# Designing an antibody Fv against a head completion nuclease

The target is a head completion nuclease, or possibly a single domain of it. The site is a run of strands and loops, with an arginine-rich segment alongside acidic and hydrophobic side chains.

Target sequence: MKWCDVTPSVTEWGSEEIIIPYISPVDGRRHRYFPDFYVKVKGKKYLVEVKPFKQTLEPKTQKRHTKRYINEVVTYAVNQAKWKAATEFCKDNSWEFMLITEKELKI

Starting Fv: VH: EVQLVQSGAEVKKPGSSVKVSCKASGGTFSKLIFSWVRQAPGQGLEWMGVIFLIRGYINYAQKFQGRVTITADESTSTAYMELSSLRSEDTAVYYCAREPYTSSLLDSWGQGTLVTVSS VL: NFMLTQPHSVSESPGKTVTISCTRSSGSIGKFNVQWYQQRPGSAPTTVIYEDDRRPSGVPDRFSGSIDSSSNSASLTISGLKTEDEADYYCQSTGNSGLTTVFGGGTKLTVL

A model of the two together, with the target as the first chain:
């Protein structure tokens, strides 16, 4: 889907690289995060991340800590840390952070 | 482990261009991140720019904007840096260096390429 | 844009301790990782400290790194100095966008 290409009010579009530092909950160290897109719409700048809808949801708590469940919890925690840092970056620069899933893309 | 081998020393005239190559082995080339760093005789390290191959992004240091071009060729696993309109103060050793995806640490360096600009 | 400022040179006797400072001119030093490189004449730089205070495998534990937010600086400390520690040392960090890398001016360490 090329929603940027069909939106006439988009004045600048690209996959320009913006790097966001965040603290990984896995090791407590600063890592870097690369948001997917940058767009400019009517003079306002947006950082856009595309993720499967499932990855935006907190995993349901399980009594058994299977390898799959642990991976889901870690992925969720890392994504939350990234998106919090991206939101703060955008506020500091008068940008807006957007999270887009397959539901927004109407796949 | 990523290993970086650079092209040999070059002597250039003022006003010409130089293109330094950096062949990578180890790792997946399309996921590598390369920085170019130079060092004039008796001087410190000076960052010139970076290419992020996984996304095709390039960023140049402001000082070199308009004179430097960083490219890569996946078929030969080789990164390139071209510096145009050479001046005598561009005489330096030019390094390529690799960054891991998660940080800006330059954890692998090429051996360096001496570029001498003289009339 | 920002600068990383290091002393031009430091010297100390074998067995003693030196500290090399790296002061950031704008933005918080603690917000981005600081790396330290050692360079001997005729060689490419090698990492002695990364992520502020971590050592690569093979780097002796007499090398340590630290951050001081109050002075907006990083430090490389080398204890038990040896003559082989005589080299140039560079700090490195990144700009607020994460796309710009900056080196300090370098410090020549002489072991007397």
């Amino acid at each position: 889907m090329k929603w940027c290409d069909v939106t006439p009010s988009v004045t600048e579009w690209g996959s320009e690289e913006i790097i966001i530092p965040y603290i990984s909950p896995v090791d407590g160290r600063r890592h870097r995060y690369f948001p997917d897109f940058y767009v400019k719409v009517k003079g306002k700048k947006y950082l856009v991340e595309v993720k499967p809808f499932k990855q935006t949801l907190e995993p349901k708590t399980q009594k058994r800590h299977t390898k799959r469940y642990i991976n889901e919890v870690v992925t969720y925690a890392v994504n939350q840390a990234k998106w919090k840092a991206a939101t703060e970056f955008c506020k500091d620069n008068s940008w807006e952070f957007m999270l887009i899933t397959e539901k927004e893309l109407k796949i | 482990e990523v290993q970086l081998v650079q092209s040999g020393a070059e002597v250039k005239k003022p006003g010409s261009s130089v293109k330094v190559s950096c062949k990578a082995s180890g790792g997946t080339f399309s996921k590598l991140i390369f920085s170019w760093v130079r060092q004039a005789p008796g001087q410190g390290l000076e960052w010139m720019g970076v290419i992020f191959l996984i996304r095709g992004y390039i960023n140049y240091a402001q000082k070199f904007q308009g004179r430097v071009t960083i490219t890569a060729d996946e078929s030969t696993s080789t990164a390139y840096m071209e510096l145009s309109s050479l001046r005598s103060e561009d005489t330096a050793v030019y390094y390529c260096a690799r960054e891991p995806y998660t940080s800006s640490l330059l954890d692998s360096w090429g051996q360096g390429t001496l570029v001498t600009v003289s009339s | 844009n920002f600068m990383l400022t290091q002393p031009h040179s430091v010297s100390e006797s074998p067995g003693k301790t030196v500290t090399i400072s790296c002061t950031r001119s704008s933005g918080s030093i603690g917000k981005f990782n600081v790396q330290w490189y050692q360079q001997r004449p005729g060689s490419a730089p090698t990492t002695v400290i990364y992520e502020d205070d971590r050592r690569p495998s093979g780097v002796p534990d007499r090398f340590s790194g630290s951050i001081d937010s109050s002075s907006n600086s990083a430090s490389l400390t080398i204890s038990g100095l040896k003559t082989e520690d005589e080299a140039d040392y560079y700090c490195q960090s990144t700009g607020n966008s994460g796309l710009t890398t900056v080196f300090g001016g370098g410090t020549k360490l002489t072991v007397l």

All structures and binding outcomes here come from computation, not from experiment. Binder residues are marked VH or VL, and residues without a chain label belong to the target. Numbering runs sequentially along each chain and follows no antibody scheme.

In the starting model, CDR-H3 gathers around R32, while CDR-L1 and CDR-L2 meet R29 and R30. CDR-H2 lies against E16, E17, I19, F34 and D36, and CDR-L3 runs beside E17 and I19. Each round alters the parent sequence, meaning the best design so far, and is compared with it.

## 1. VL R54K

With VL R54K in CDR-L2, predicted affinity falls. VL R54 rests against R29 even though both are positively charged. Lysine keeps that charge but lacks the flat guanidinium group that lets arginines stack, which may be the cost. The variant cannot be placed reliably on the target, so its contacts are unknown. The parent sequence stays.

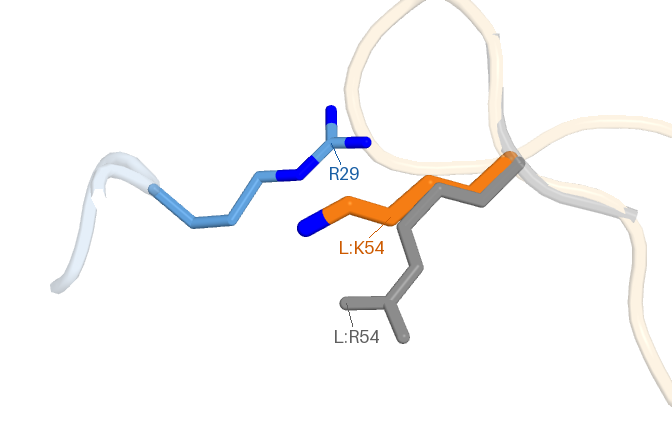
VL R54K beside target R29, overlaid on the earlier pose, with the old side chain in gray, the new one in orange and the target in blue. Here and below, any dashes link polar atoms that lie close in one sampled model; the description keeps to bonds found in a majority of the models.

## 2. VH E99Y and VL S97Q

Predicted affinity falls when VH E99Y in CDR-H3 is paired with VL S97Q in CDR-L3. In the parent sequence, VH E99 forms a salt bridge with R32, and VL S97 shares a backbone hydrogen bond with I19. Losing the charge partner for R32 is a plausible cause, but the changes come together and yield no dependable model of the complex. Neither is kept.

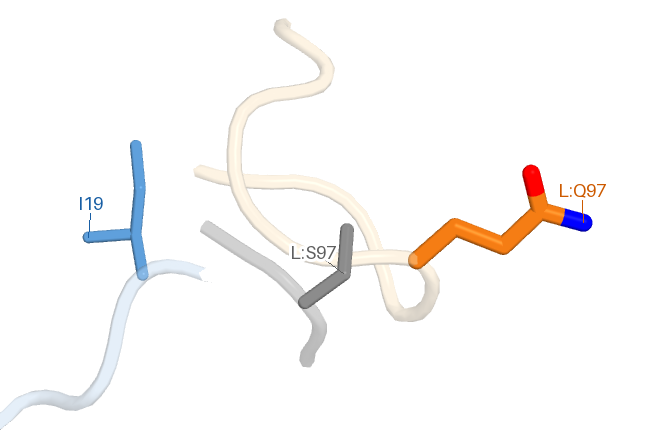
VL S97Q near target I19, with the variant superimposed on the earlier pose.

## 3. VL D52E

VL D52E lengthens an acidic side chain in CDR-L2, and predicted affinity falls. The aspartate makes a salt bridge with R30. Glutamate offers the same charge one carbon farther out, so reach and geometry may matter here, although the variant's binding mode is too uncertain to confirm it. VL D52 stays.

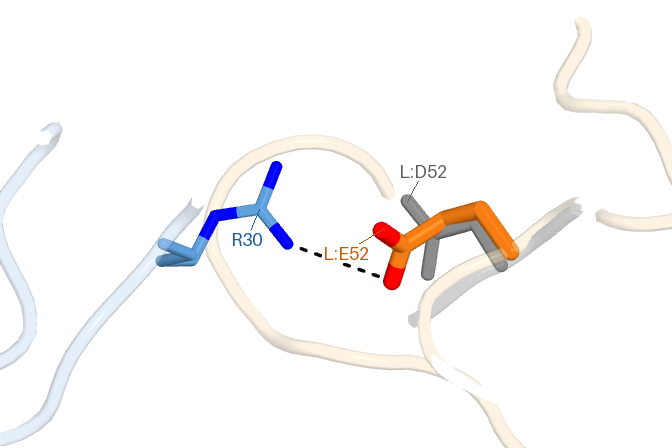
VL D52E and target R30.

## 4. VL S28K

After VL S28K in CDR-L1, predicted affinity is about the same. Neither serine nor lysine makes lasting contact with the target, which fits a position outside the interface. Elsewhere, the salt bridge between VH R55 and D36 disappears with no evident cost. The change is not carried forward.

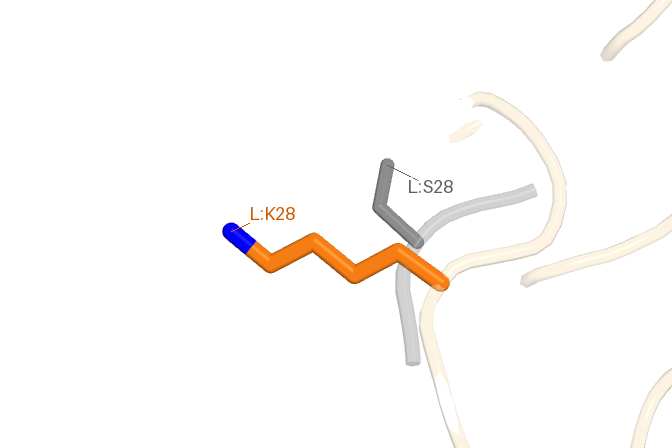
VL S28K, with no target residue near enough to be drawn.

## 5. VH R55W

Predicted affinity falls with VH R55W in CDR-H2. The arginine lies against E17 and pairs with D36, placing a positive charge in an acidic patch. Tryptophan is neutral, bulky and less flexible, so it probably suits this patch poorly. No trustworthy pose emerges for the variant, and the arginine is retained.

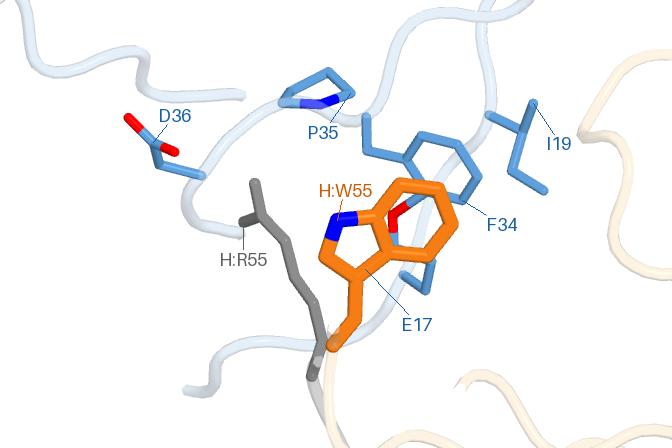
VH R55W laid onto the earlier pose, among target E17, I19, F34, P35 and D36.

## 6. VL N33V

This round makes VL N33V in CDR-L1, and predicted affinity falls. The asparagine hydrogen-bonds to both the backbone and the side chain of R30. A valine side chain can do neither, which is the likely explanation, though the model does not settle on a placement for this variant. The parent sequence is unchanged.

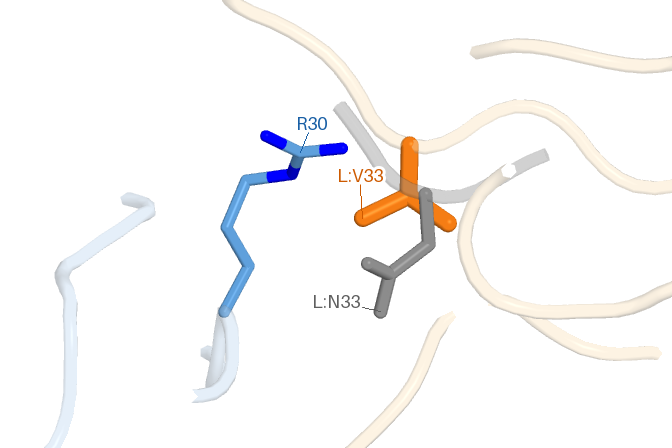
VL N33V next to target R30.

## 7. VL G98W

With VL G98W in CDR-L3, predicted affinity rises. Glycine only grazes I19 and R32, whereas tryptophan packs against I19, P21, R30 and R32. Its broad ring plausibly helps by covering hydrophobic surface and the long stems of the arginines.

Other contacts shift too. VH T102 now rests on H31, and VL R54 gains a salt bridge with D27. VH R55 touches D36 without its former salt bridge, VL D52 loses its bridge to R30, and VL S97 loses its backbone bond to I19. This variant becomes the parent sequence.

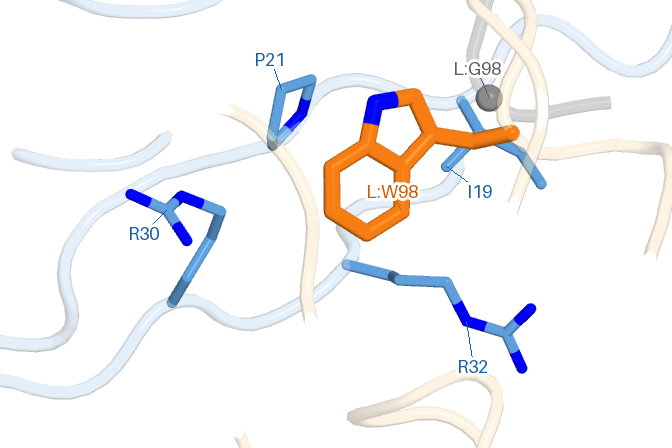
VL G98W with target I19, P21, R30 and R32.

## 8. VH T102S and VL S97Y

VH T102S in CDR-H3 and VL S97Y in CDR-L3 go in together, and predicted affinity rises sharply. VH S102 keeps the backbone hydrogen bond with R32 but, in this model, lacks the threonine's packing against H31. Where VL S97 only brushes I19, VL Y97 reaches I18, F89 and W95, a hydrophobic patch well suited to an aromatic ring.

Meanwhile, VH F52 gains contact with E17, VL F32 packs against P21, and VL E51 forms a salt bridge with R29. VL W98 leaves I19 and P21, and VL R54 loses its bridge to D27. The tyrosine's packing is an attractive explanation, but this round cannot divide the credit between the changes. Both enter the parent sequence.

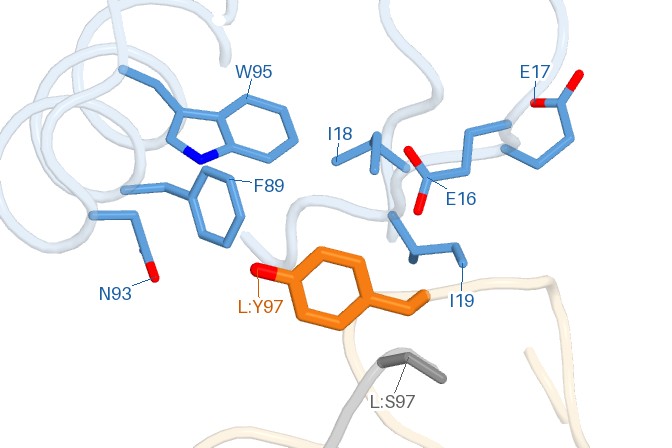
VL S97Y with target E16, E17, I18, I19, F89, N93 and W95.

## 9. VH R55M

Predicted affinity falls steeply with VH R55M. In the current parent sequence, this CDR-H2 arginine packs against E17, forms a salt bridge with it, and hydrogen-bonds to the backbone of F34 and P35. Methionine is long and flexible but has no charge or side-chain donors, and the variant has no reliable bound structure. Together with round 5, this suggests that the position needs arginine's polar tip and that bulk is no substitute. The change is dropped.

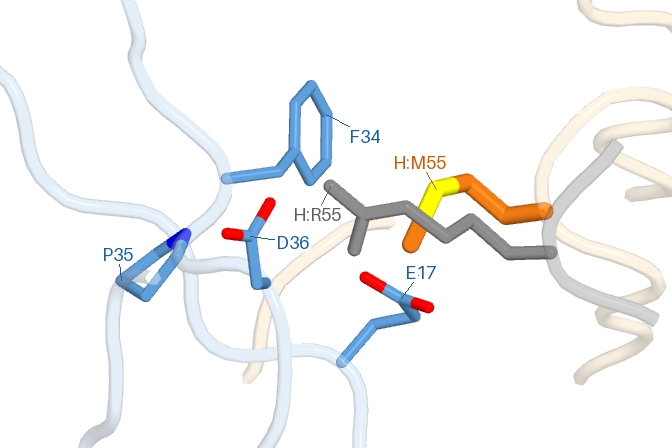
VH R55M overlaid on the earlier pose, near target E17, F34, P35 and D36.

## 10. VL N96G

VL N96G removes a side chain from CDR-L3, and predicted affinity falls. The asparagine bonds to the I19 backbone through both its own backbone and its amide, and it also touches F89. Glycine holds no steady contact.

Its neighbours adjust: VL Y97 takes up a backbone bond with I19 and contact with P21 but leaves I18, while VL W98 loses its backbone bond with E17. The asparagine therefore seems to help align the loop along the target, and it stays.

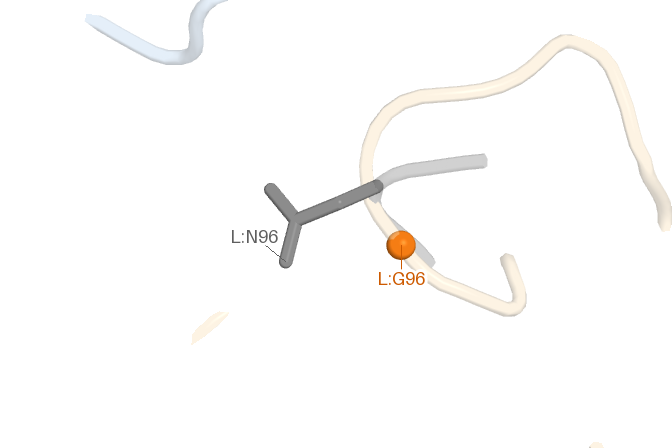
VL N96G, with the earlier binder laid onto the new pose and no target residue close enough to show.

## 11. VL Y97S and VL W98G

When VL Y97S and VL W98G restore the starting CDR-L3, predicted affinity falls a long way. VL S97 makes a backbone bond with I19 in place of the tyrosine's packing against I18, F89 and W95. VL G98 merely skims I19, whereas the tryptophan packs against E16, hydrogen-bonds to it and pairs backbones with E17. VL N96 also loses its bonds to I19, and VH F52 shifts from E17 to I19.

VH T102S is still present, so it appears unable to sustain the predicted gains alone. The separate costs of the two reversions are unresolved, and neither is kept.

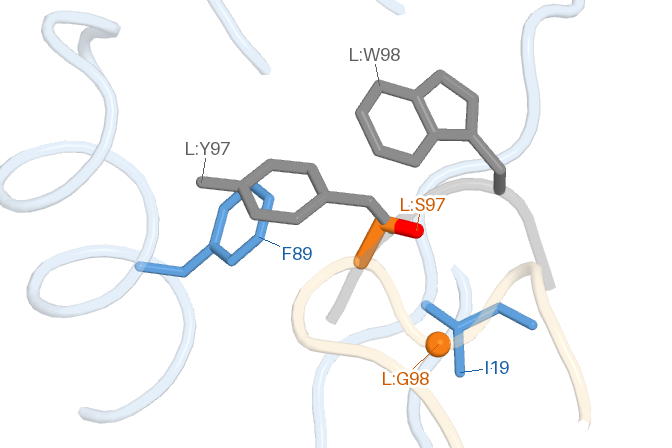
VL Y97S and VL W98G near target I19 and F89, with the earlier binder laid onto the new pose.

## 12. VL W98K

Predicted affinity rises with VL W98K in CDR-L3. Lysine keeps the backbone hydrogen bond with E17 and gives up the tryptophan's contacts with E16. No new contact explains the gain, though a positive charge may be welcome near these glutamates. The ring that improves on glycine in round 7 appears dispensable now that the loop sits differently. VL K98 joins the parent sequence.

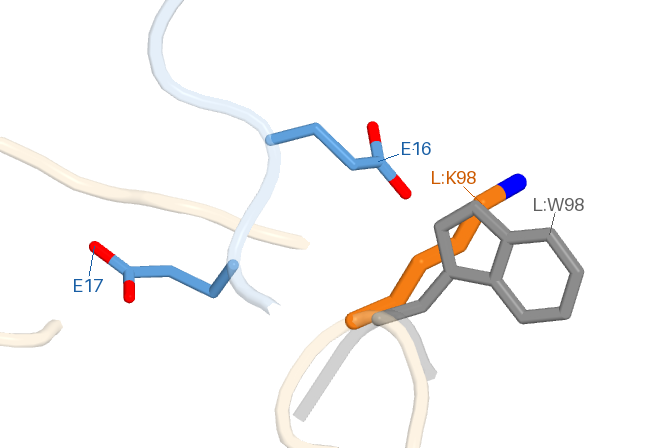
VL W98K beside target E16 and E17.

## 13. VH Y101F

VH Y101F in CDR-H3 leaves predicted affinity essentially level. Both residues hydrogen-bond to R32 through their backbone, so the tyrosine hydroxyl seems to add little. The parent sequence keeps VH Y101.

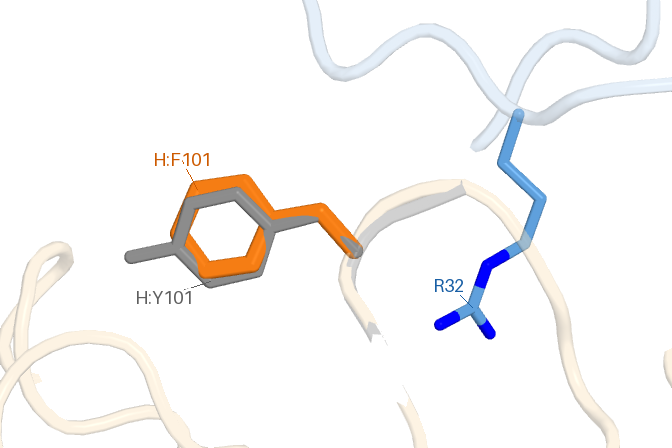
VH Y101F and target R32.

## 14. VL E51A

With VL E51A in CDR-L2, predicted affinity holds roughly steady. The glutamate engages R29 through a salt bridge, packing and a backbone hydrogen bond, and alanine maintains none of these. The contacts do not explain why so little changes, although nearby VL D53 may be a sufficient charge partner for R29. The change is not adopted.

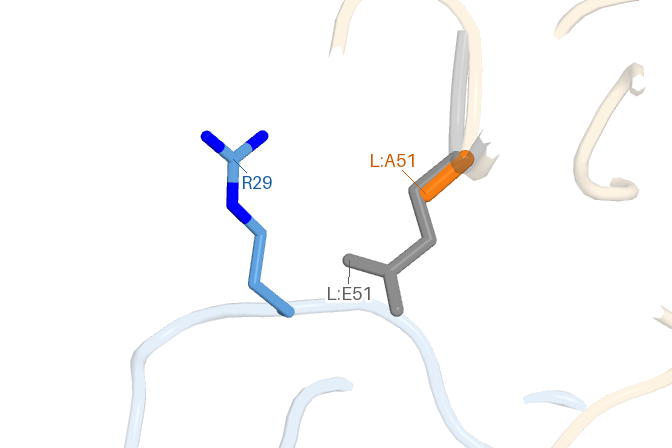
VL E51A next to target R29.

## 15. VL G30A and VL N33H

Predicted affinity falls when CDR-L1 takes both VL G30A and VL N33H. VL A30 preserves the glycine's backbone hydrogen bond to target R30. VL H33 still lies against R30 but loses the asparagine's hydrogen bonds to its backbone and side chain. The contacts point toward the histidine, though this pair alone cannot establish that. Both changes are discarded.

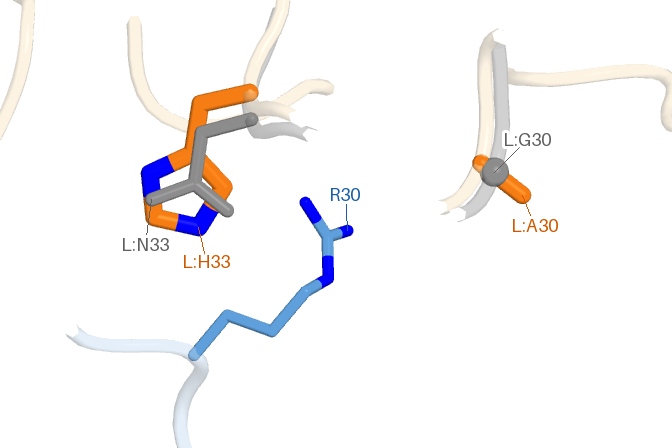
VL N33H and VL G30A around target R30.

## 16. VL G30A

VL G30A on its own leaves predicted affinity about where it is. The backbone bond to R30 survives, and the added methyl group seems to be tolerated. This implicates VL N33H in the previous round and agrees with round 6: neither histidine nor valine appears to replace the asparagine's hydrogen bonding. The parent sequence stays.

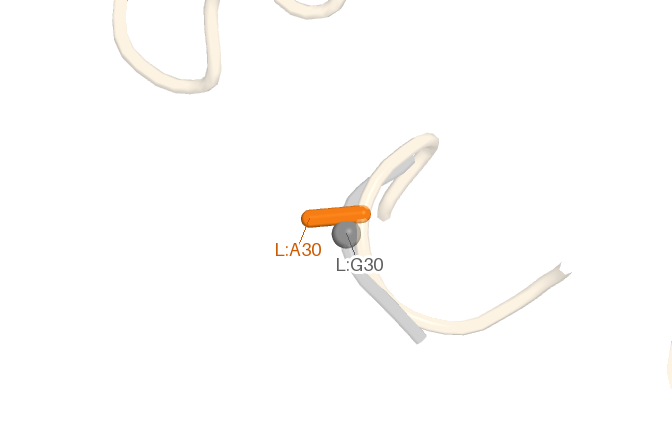
VL G30A, with no target residue within drawing range.

## 17. VH S103E

Predicted affinity hardly moves with VH S103E in CDR-H3. Serine and glutamate both bond to R32 through their backbone, and the new carboxylate forms no salt bridge with it. An acid placed near an arginine does not necessarily pair with it. The change is not kept.

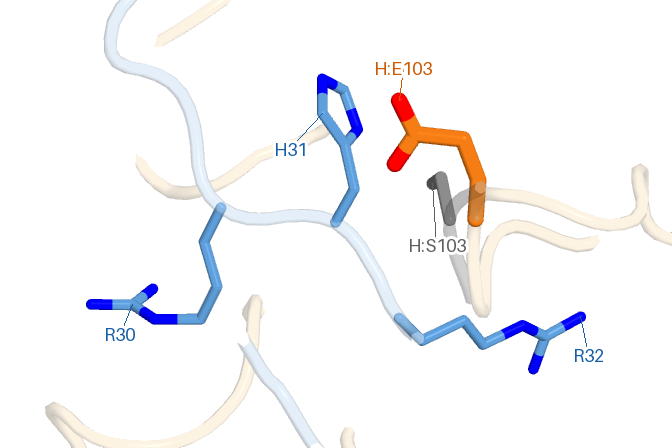
VH S103E with target R30, H31 and R32.

## The final design

The best design is the parent sequence from round 12, carrying VH T102S, VL S97Y and VL G98K relative to the start. Its predicted affinity is far higher than that of the starting Fv, and its interface is modelled with confidence.

Final Fv: VH: EVQLVQSGAEVKKPGSSVKVSCKASGGTFSKLIFSWVRQAPGQGLEWMGVIFLIRGYINYAQKFQGRVTITADESTSTAYMELSSLRSEDTAVYYCAREPYSSSLLDSWGQGTLVTVSS VL: NFMLTQPHSVSESPGKTVTISCTRSSGSIGKFNVQWYQQRPGSAPTTVIYEDDRRPSGVPDRFSGSIDSSSNSASLTISGLKTEDEADYYCQSTGNYKLTTVFGGGTKLTVL

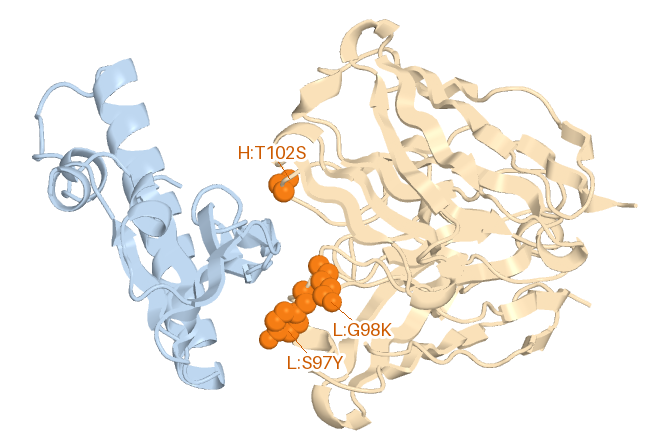
The whole final complex, with the target in pale blue, the binder in pale orange and side chains that differ from the start as orange spheres.

## What this target wants from a binder

In CDR-L3, the predictions favor asparagine at VL 96 to bond with the I19 backbone, and tyrosine at VL 97 to cover I18, F89 and W95, although the tyrosine is never tested as a lone change. In that setting, lysine is preferred to tryptophan at VL 98, beside acidic E16 and E17. VL L99, VL F32, VH F52 and VH Y57 supply further packing in the model but are never varied.

The predictions also favor specific polar partners: arginine at VH 55 for E17 and the backbone from F34 to D36, and asparagine at VL 33 with aspartate at VL 52 for R30. Arginine does better than lysine at VL 54, against R29. CDR-H3 holds R32 mainly through its backbone, which may explain the tolerance at VH 101 and VH 103, while the salt bridge from VH E99 is probably worth preserving.

The changes to avoid, by these predictions, are hydrophobic replacements at VH 55, valine or histidine at VL 33, and trimming CDR-L3 back to small residues. Keeping a charge does not make a change safe, as VL D52E and VL R54K show, and VL E51A shows that a modelled salt bridge can be expendable.